Client: This site mixes nonpolar side chains from helices and strands with polar ones, including a neighbouring glutamate and histidine. How should a binder divide its effort between packing, hydrogen bonds and charge? The target is a Mov34/MPN/PAD-1 family protein from Pseudomonas, possibly a single domain of it, and the binder is a nanobody.

Target sequence: MQYKTMMTEGGTLVILPTTLINELEKQKQLNPRDMESGGIIIGKRRSSNMEVVAITTPQLKDKRSRCRFDRKEFGHATILGQYWNQSNGEDNYLGEWHTHPEDFPTPSPTDLSTWKAMSSEHGIPLLAVIIGRVKNYYTIVSRSQFYRLKEIA

Starting nanobody: QVQLQESGGGLVQAGGSLRLTCALSERLPSSFTLGWFRQPPGKEREFVASLRLSSGRTHYTDSVKGRFTISRDNAENTLYLQMNSLKTEDTAVYYCAAKLMGGGFTTESVDYWGQGTQVTVSS

Co-folded model of the target and the binder:
Amino acid sequence: MQYKTMMTEGGTLVILPTTLINELEKQKQLNPRDMESGGIIIGKRRSSNMEVVAITTPQLKDKRSRCRFDRKEFGHATILGQYWNQSNGEDNYLGEWHTHPEDFPTPSPTDLSTWKAMSSEHGIPLLAVIIGRVKNYYTIVSRSQFYRLKEIA
Amino acid sequence: QVQLQESGGGLVQAGGSLRLTCALSERLPSSFTLGWFRQPPGKEREFVASLRLSSGRTHYTDSVKGRFTISRDNAENTLYLQMNSLKTEDTAVYYCAAKLMGGGFTTESVDYWGQGTQVTVSS
């Protein structure tokens, strides 16, 4: 088990470990009552290319009870900080992922406007991923433009 | 885990100035936004100002524009709020805050809070 390689038409590469793709697919909204899931994507920037290292997942409400446990123990920001520190600043924020209950998801108008705003304010390319029930949607957002990623390996 | 510690609060007459300081116990990735919130007596905590680490862009609530300035010193890992032309309605507990980028900078989205420092503006 190794990596899946994705590429834009312009030749930008994103490398995802298959273990992370499997973790993302465990989050699928297969049942009508499944809640939307999401998190951030962490990894390395190599010029215009990306090497994904980790994802975060939402914390179950029971595990995050203020009354019993550290509520930031599984927080997205805390996890990013751990990767960032352990990698001496090489692992950083790449983008975000979330689920849609559709078989073949496309970004909602809200998704598009949010990603455009983040890309514009941040000034760097971002990876955006939607996990569908059958297929996933992968894109790079750069300078308020979208560049679809297609699996090539 | 980063800790945020405010200082520089106190009692000041209307028209006066204060500079709040927030010391961060460690550096944060450039994907964070830093900022200040305040809680006036008997009111909910409200946004005051923010600074994006990635771009240096700042934002202010309307009531403080032109009077307050948010800034940071990366070498000292410190966030500042310079408050000029203070008014009695600026009386509040001021909180330093940090959040990972994505979405708005709201009390619900903040990842790290400071303990707060009291600012009291007398007439």

Consultant: All structures and outcomes here are model predictions, and experiments might show something different. Numbering runs sequentially along each chain, without an antibody scheme.

Initially, the binder's CDR1 lays R27 on target W84, P29 on L80 and W84, S31 on Y93 and F32 on A77. In CDR2, R52 forms a salt bridge with target E121, and S54 hydrogen-bonds to H122. In CDR3, L100 sits among target I40, A77, L80 and Y93, M101 touches Y93 and H122, and D111 and Y112 rest on A77. Each variant is compared with the parent, meaning the best design up to that point.

Client: What does R52I do in CDR2?

Consultant: Predicted affinity is much higher. Isoleucine gives up the salt bridge but packs against both target E121 and H122. Nearby, binder S55 settles on H122, H59 hydrogen-bonds to E121, and M101 reaches I124. An exposed salt bridge competes with water and may be worth little, whereas a compact nonpolar side chain plausibly lets the loops close around this helix. The variant becomes the parent.

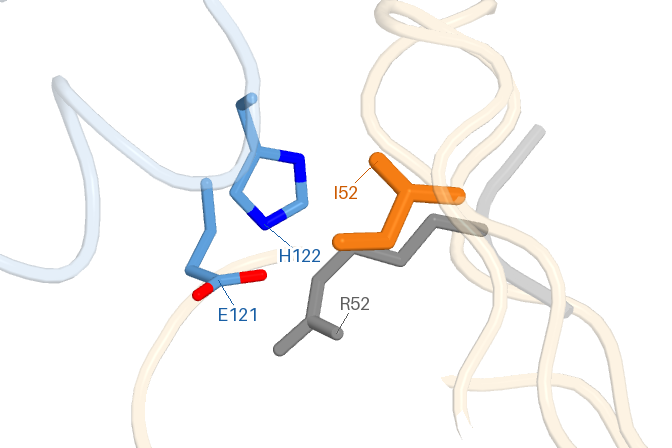
R52I beside target E121 and H122, with the old side chain gray, the new one orange and target residues blue. The close-ups each come from a single predicted structure, whose polar contacts are dashed; the text follows the consensus of the predictions, so the two can differ.

Client: How about D111S in CDR3?

Consultant: The modelled interaction gets weaker. The aspartate lies against target A77, while serine instead hydrogen-bonds to E73, as does the backbone of binder L100. These surface bonds may not repay the lost packing, so D111 stays.

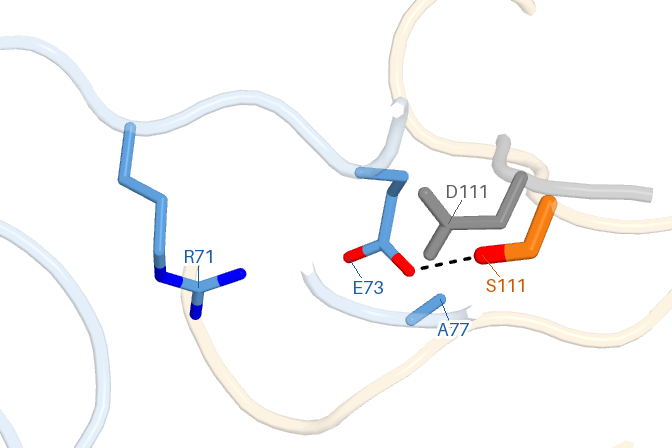
D111S with target R71, E73 and A77.

Client: What happens with L28V+S54F+S55Y+S109E?

Consultant: Predicted binding is far weaker, and no reliable pose emerges. In the parent, binder S54 hydrogen-bonds to target H122, including its backbone, and S55 to the backbone of E121. L28 only grazes W84, and S109 has no lasting contact. Aromatic rings could crowd the close approach that the serines allow, but the four mutations cannot be separated. None is kept.

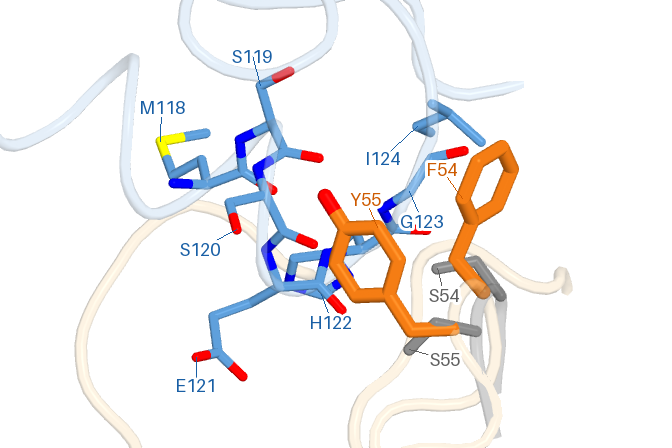
S54F and S55Y near target E121 and H122, with the variant laid onto the parent's pose.

Client: And K99S+G103I+F105M+T107V, all in CDR3?

Consultant: This gives higher predicted affinity. Glycine 103 has no steady contact, but isoleucine there packs on target A117, M118 and E121. The backbones of binder M101 and G102 gain hydrogen bonds to H122, while one S54 bond to H122 and the R27 contact with W84 disappear. Positions 99, 105 and 107 stay clear of the target before and after. Covering more of the helix with I103 is a plausible explanation, though the others could help by shaping the loop. All four carry forward.

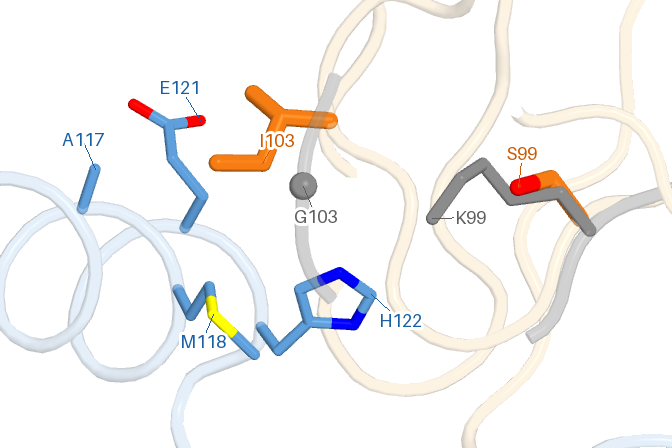
G103I and K99S with target A117, M118, E121 and H122, the old binder laid onto the new pose.

Client: What is the effect of G102N?

Consultant: Predicted binding is weaker. Position 102 keeps its backbone bond to target H122, but its neighbours rearrange. Binder L100 leaves Y93, M101 loses its backbone bond to H122, and both contact R71 instead, while I103 trades E121 for T114. Accommodating asparagine seems to draw the loop out of its seat, and the parent keeps glycine.

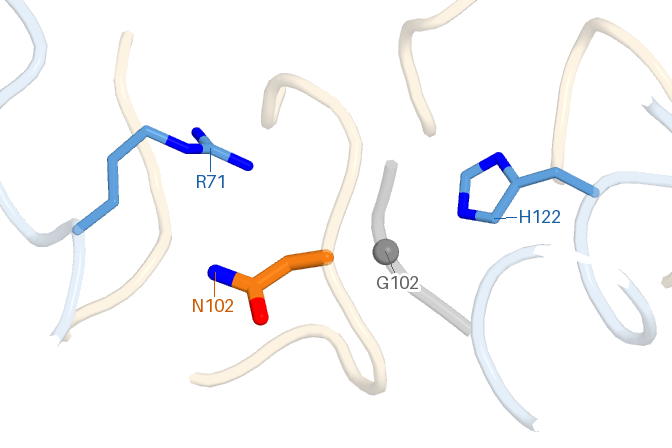
G102N with target R71 and H122.

Client: What about T33S in CDR1?

Consultant: Predicted affinity is essentially unchanged. Threonine and serine both just brush target H122, so the methyl group appears to contribute little. T33 remains.

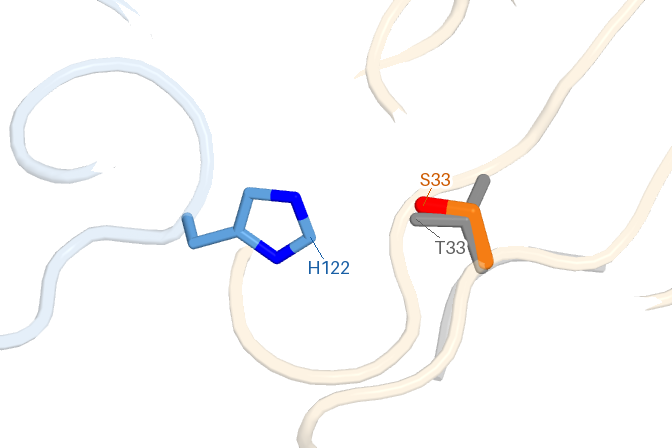
T33S near target H122.

Client: How does G102A compare with the parent?

Consultant: The modelled interaction is about as strong. The backbone bond to target H122 persists, and binder R27 regains W84. Position 102 apparently has room for a methyl group, so the trouble with asparagine probably lies in its size or polarity. With no clear gain, glycine stays.

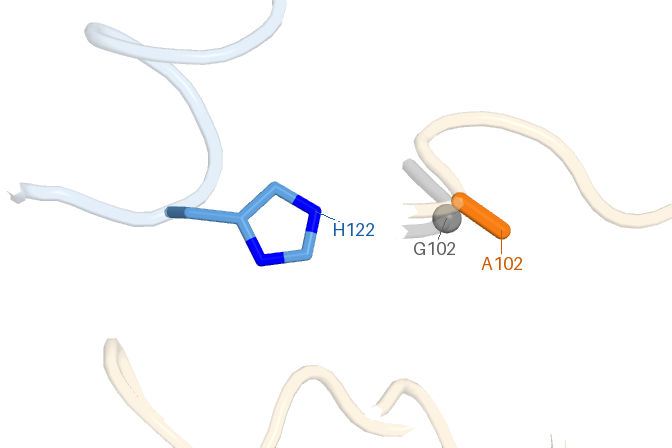
G102A beside target H122.

Client: What comes of T33S+I52R+I103P+M105F?

Consultant: Predicted affinity is lower. Binder R52 restores the salt bridge to target E121. Proline 103 keeps M118 and reaches T114 but lets go of A117 and E121, and M101 loses its backbone bond to H122. S33 still barely reaches the target, and F105 makes no steady contact. T33S is neutral alone and isoleucine beats arginine at 52 in the first comparison, which casts suspicion on I52R, but proline could also distort CDR3. The parent stands.

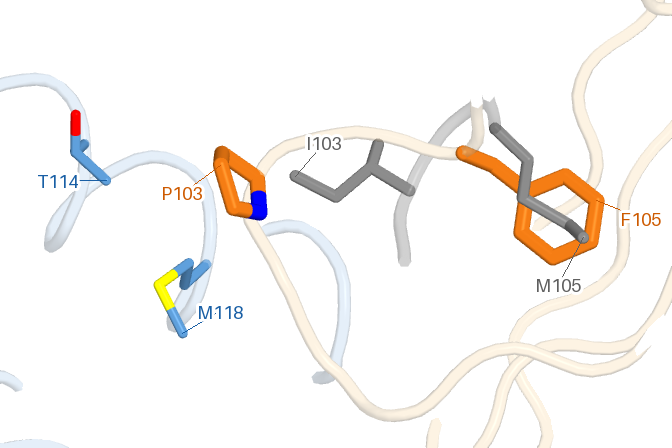
I103P and M105F with target T114 and M118, the old binder laid onto the new pose.

Client: And I52R+S99K+I103G+V107T?

Consultant: The modelled interaction gets much weaker, with no trustworthy pose. Both binder isoleucines on the target helix are removed: I52 from E121 and H122, and I103 from A117, M118 and E121. That fits their suspected importance, although positions 99 and 107 could matter indirectly. This variant differs from the starting nanobody only by F105M, and the contacts do not explain why its pose is so uncertain. It is set aside.

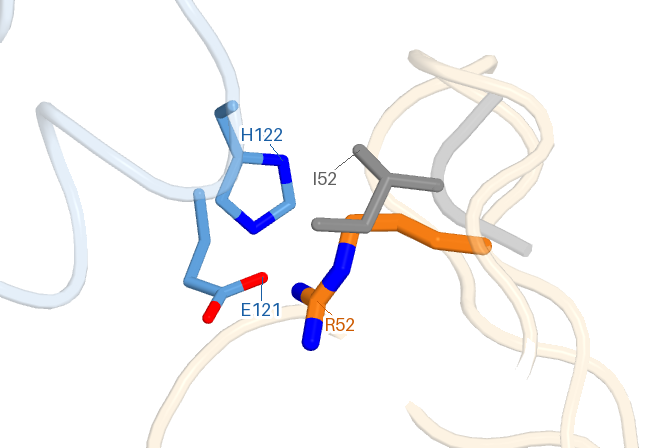
I52R with target E121 and H122.

Client: What does R57Y+L100R+I103L+Y112L give?

Consultant: Predicted binding is far weaker, and the complex cannot be placed with confidence. In the parent, binder R57 lies on target E121, I103 on the same helix, Y112 on A77, and L100 among I40, A77, L80 and Y93. Putting a charge into that last, largely nonpolar patch is the obvious suspect, though nothing isolates it. The parent is retained.

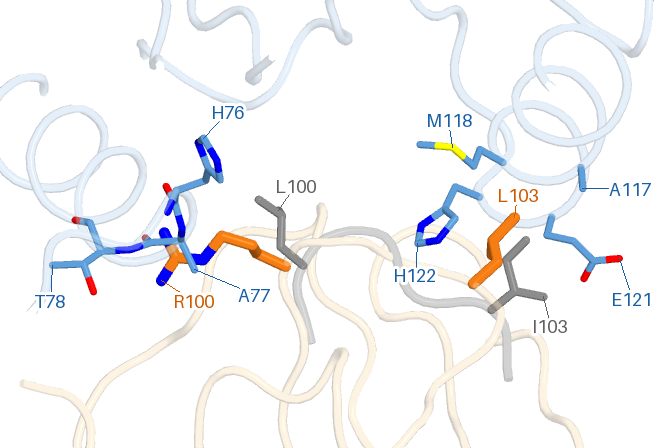
L100R and I103L near target A77, A117, M118 and E121, with the variant laid onto the parent's pose.

Client: How does S30G fare in CDR1?

Consultant: There is no appreciable change in predicted affinity. Binder S30 touches target N92 only lightly, and glycine makes no steady contact. Neighbouring S31 also loses its hydrogen bond to N92, which suggests that this bond is worth little. S30 stays.

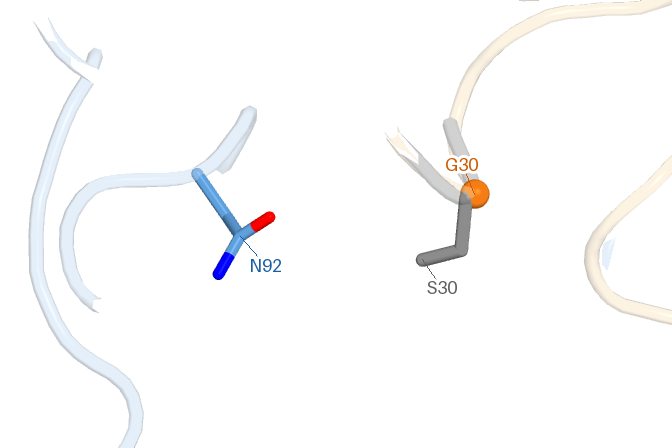
S30G near target N92.

Client: What about G104R in CDR3?

Consultant: The modelled interaction gets stronger. Neither glycine nor arginine holds a contact with the target. Elsewhere, binder S54 recovers its hydrogen bond to H122, and I103 loses M118. Replacing glycine might restrain the loop, or the charge might act at a distance, but the contacts do not settle the cause. R104 joins the parent.

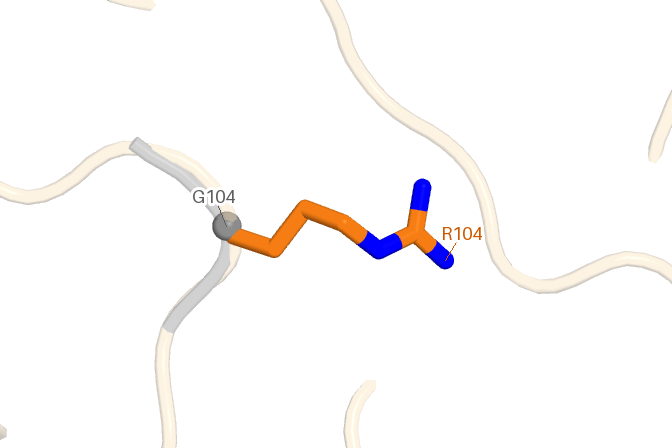
G104R, with no target residue close enough to be drawn.

Client: What happens with F32V in CDR1?

Consultant: Predicted affinity is much lower. The phenylalanine ring rests on target A77, whereas valine makes no lasting contact, and the pose shifts. Binder L100 loses I40 as M101 picks it up, I52 loses H122, and S31 loses its bond to N92. New hydrogen bonds from S55 and R57 to the target backbone do not compensate. The ring probably helps position the whole binder, and it stays.

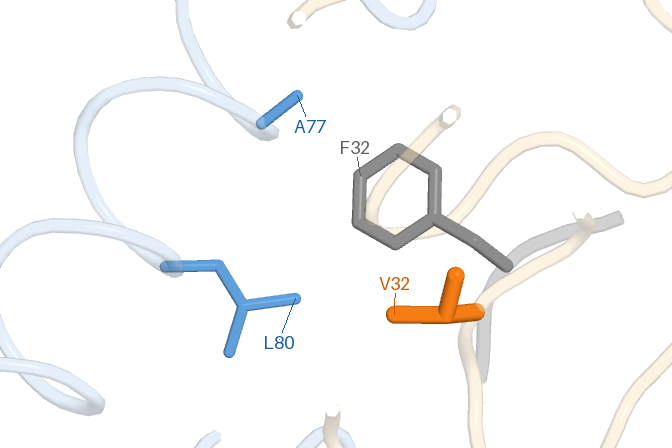
F32V with target A77 and L80.

Client: And L28F+F32Y+I52V+L100F?

Consultant: Much weaker binding is predicted. Binder F100 and V52 keep their predecessors' partners, and F28 still only grazes target W84, but Y32 hardly reaches A77. M101 loses I124 and its backbone bond to H122, while R57 gains bonds to the backbone of S120 and E121. Every residue stays nonpolar or aromatic, so shape seems to matter as well as chemical class, though no single mutation can be blamed. None carries forward.

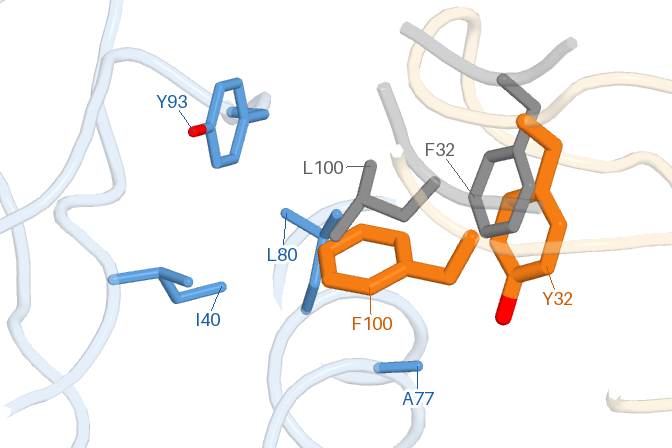
L100F and F32Y with target I40, A77, L80 and Y93.

Client: What does L28D do?

Consultant: The modelled interaction gets far weaker. Leucine only skims target W84 and aspartate has no steady contact, yet the pose moves. Binder P29 leaves W84, S31 leaves Y93 and S30 loses a bond to N92, while F32 and L100 shift onto W84. Leucine may support the shape of CDR1 from within, which a charged residue would do poorly. L28 is kept.

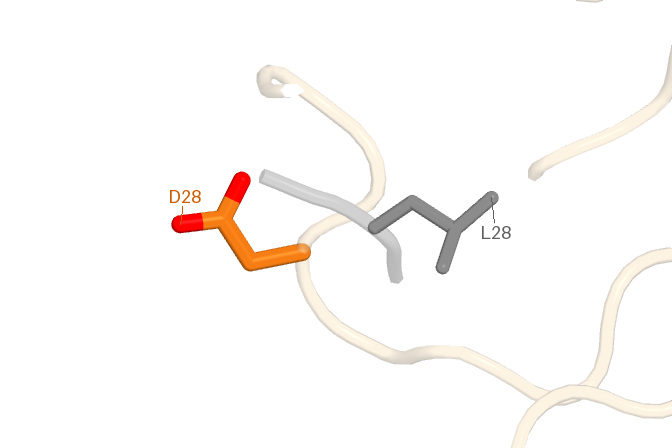
L28D with the old binder laid onto the new pose and no target residue close enough to be drawn.

Client: Which design comes out best overall?

Consultant: The one carrying R52I+K99S+G103I+G104R+F105M+T107V. Its predicted affinity is much higher than that of the starting nanobody, and its interface is modelled with confidence.

Final sequence: QVQLQESGGGLVQAGGSLRLTCALSERLPSSFTLGWFRQPPGKEREFVASLILSSGRTHYTDSVKGRFTISRDNAENTLYLQMNSLKTEDTAVYYCAASLMGIRMTVESVDYWGQGTQVTVSS

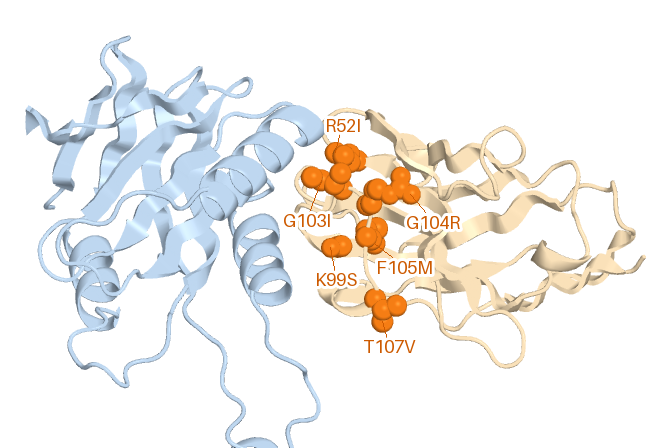
The whole final complex, with the target pale blue, the binder pale orange and side chains that differ from the start as orange spheres.

Client: So what does this target want from a binder?

Consultant: The predictions favor nonpolar packing on two patches. Around target I40, A77, L80, Y93 and W84, they favor leucine at binder position 100 and phenylalanine at 32, with P29 alongside, L28 apparently supporting CDR1 and D111 on A77. On the helix bearing target A117, E121 and H122, they favor isoleucine at binder position 52 and probably at 103. M101 spans the patches, while small residues at 54, 55 and 102 hydrogen-bond to E121 and H122. Arginine at 104 is favored for unclear reasons, and positions 30 and 33 tolerate a smaller residue.

They argue against restoring the salt bridge from position 52, shrinking F32, putting aspartate at 28 or asparagine at 102, and trading packing for surface hydrogen bonds at 111. Bulky rings at 54 and 55 and a charge at 100 also look risky, although that evidence comes only from combined mutations.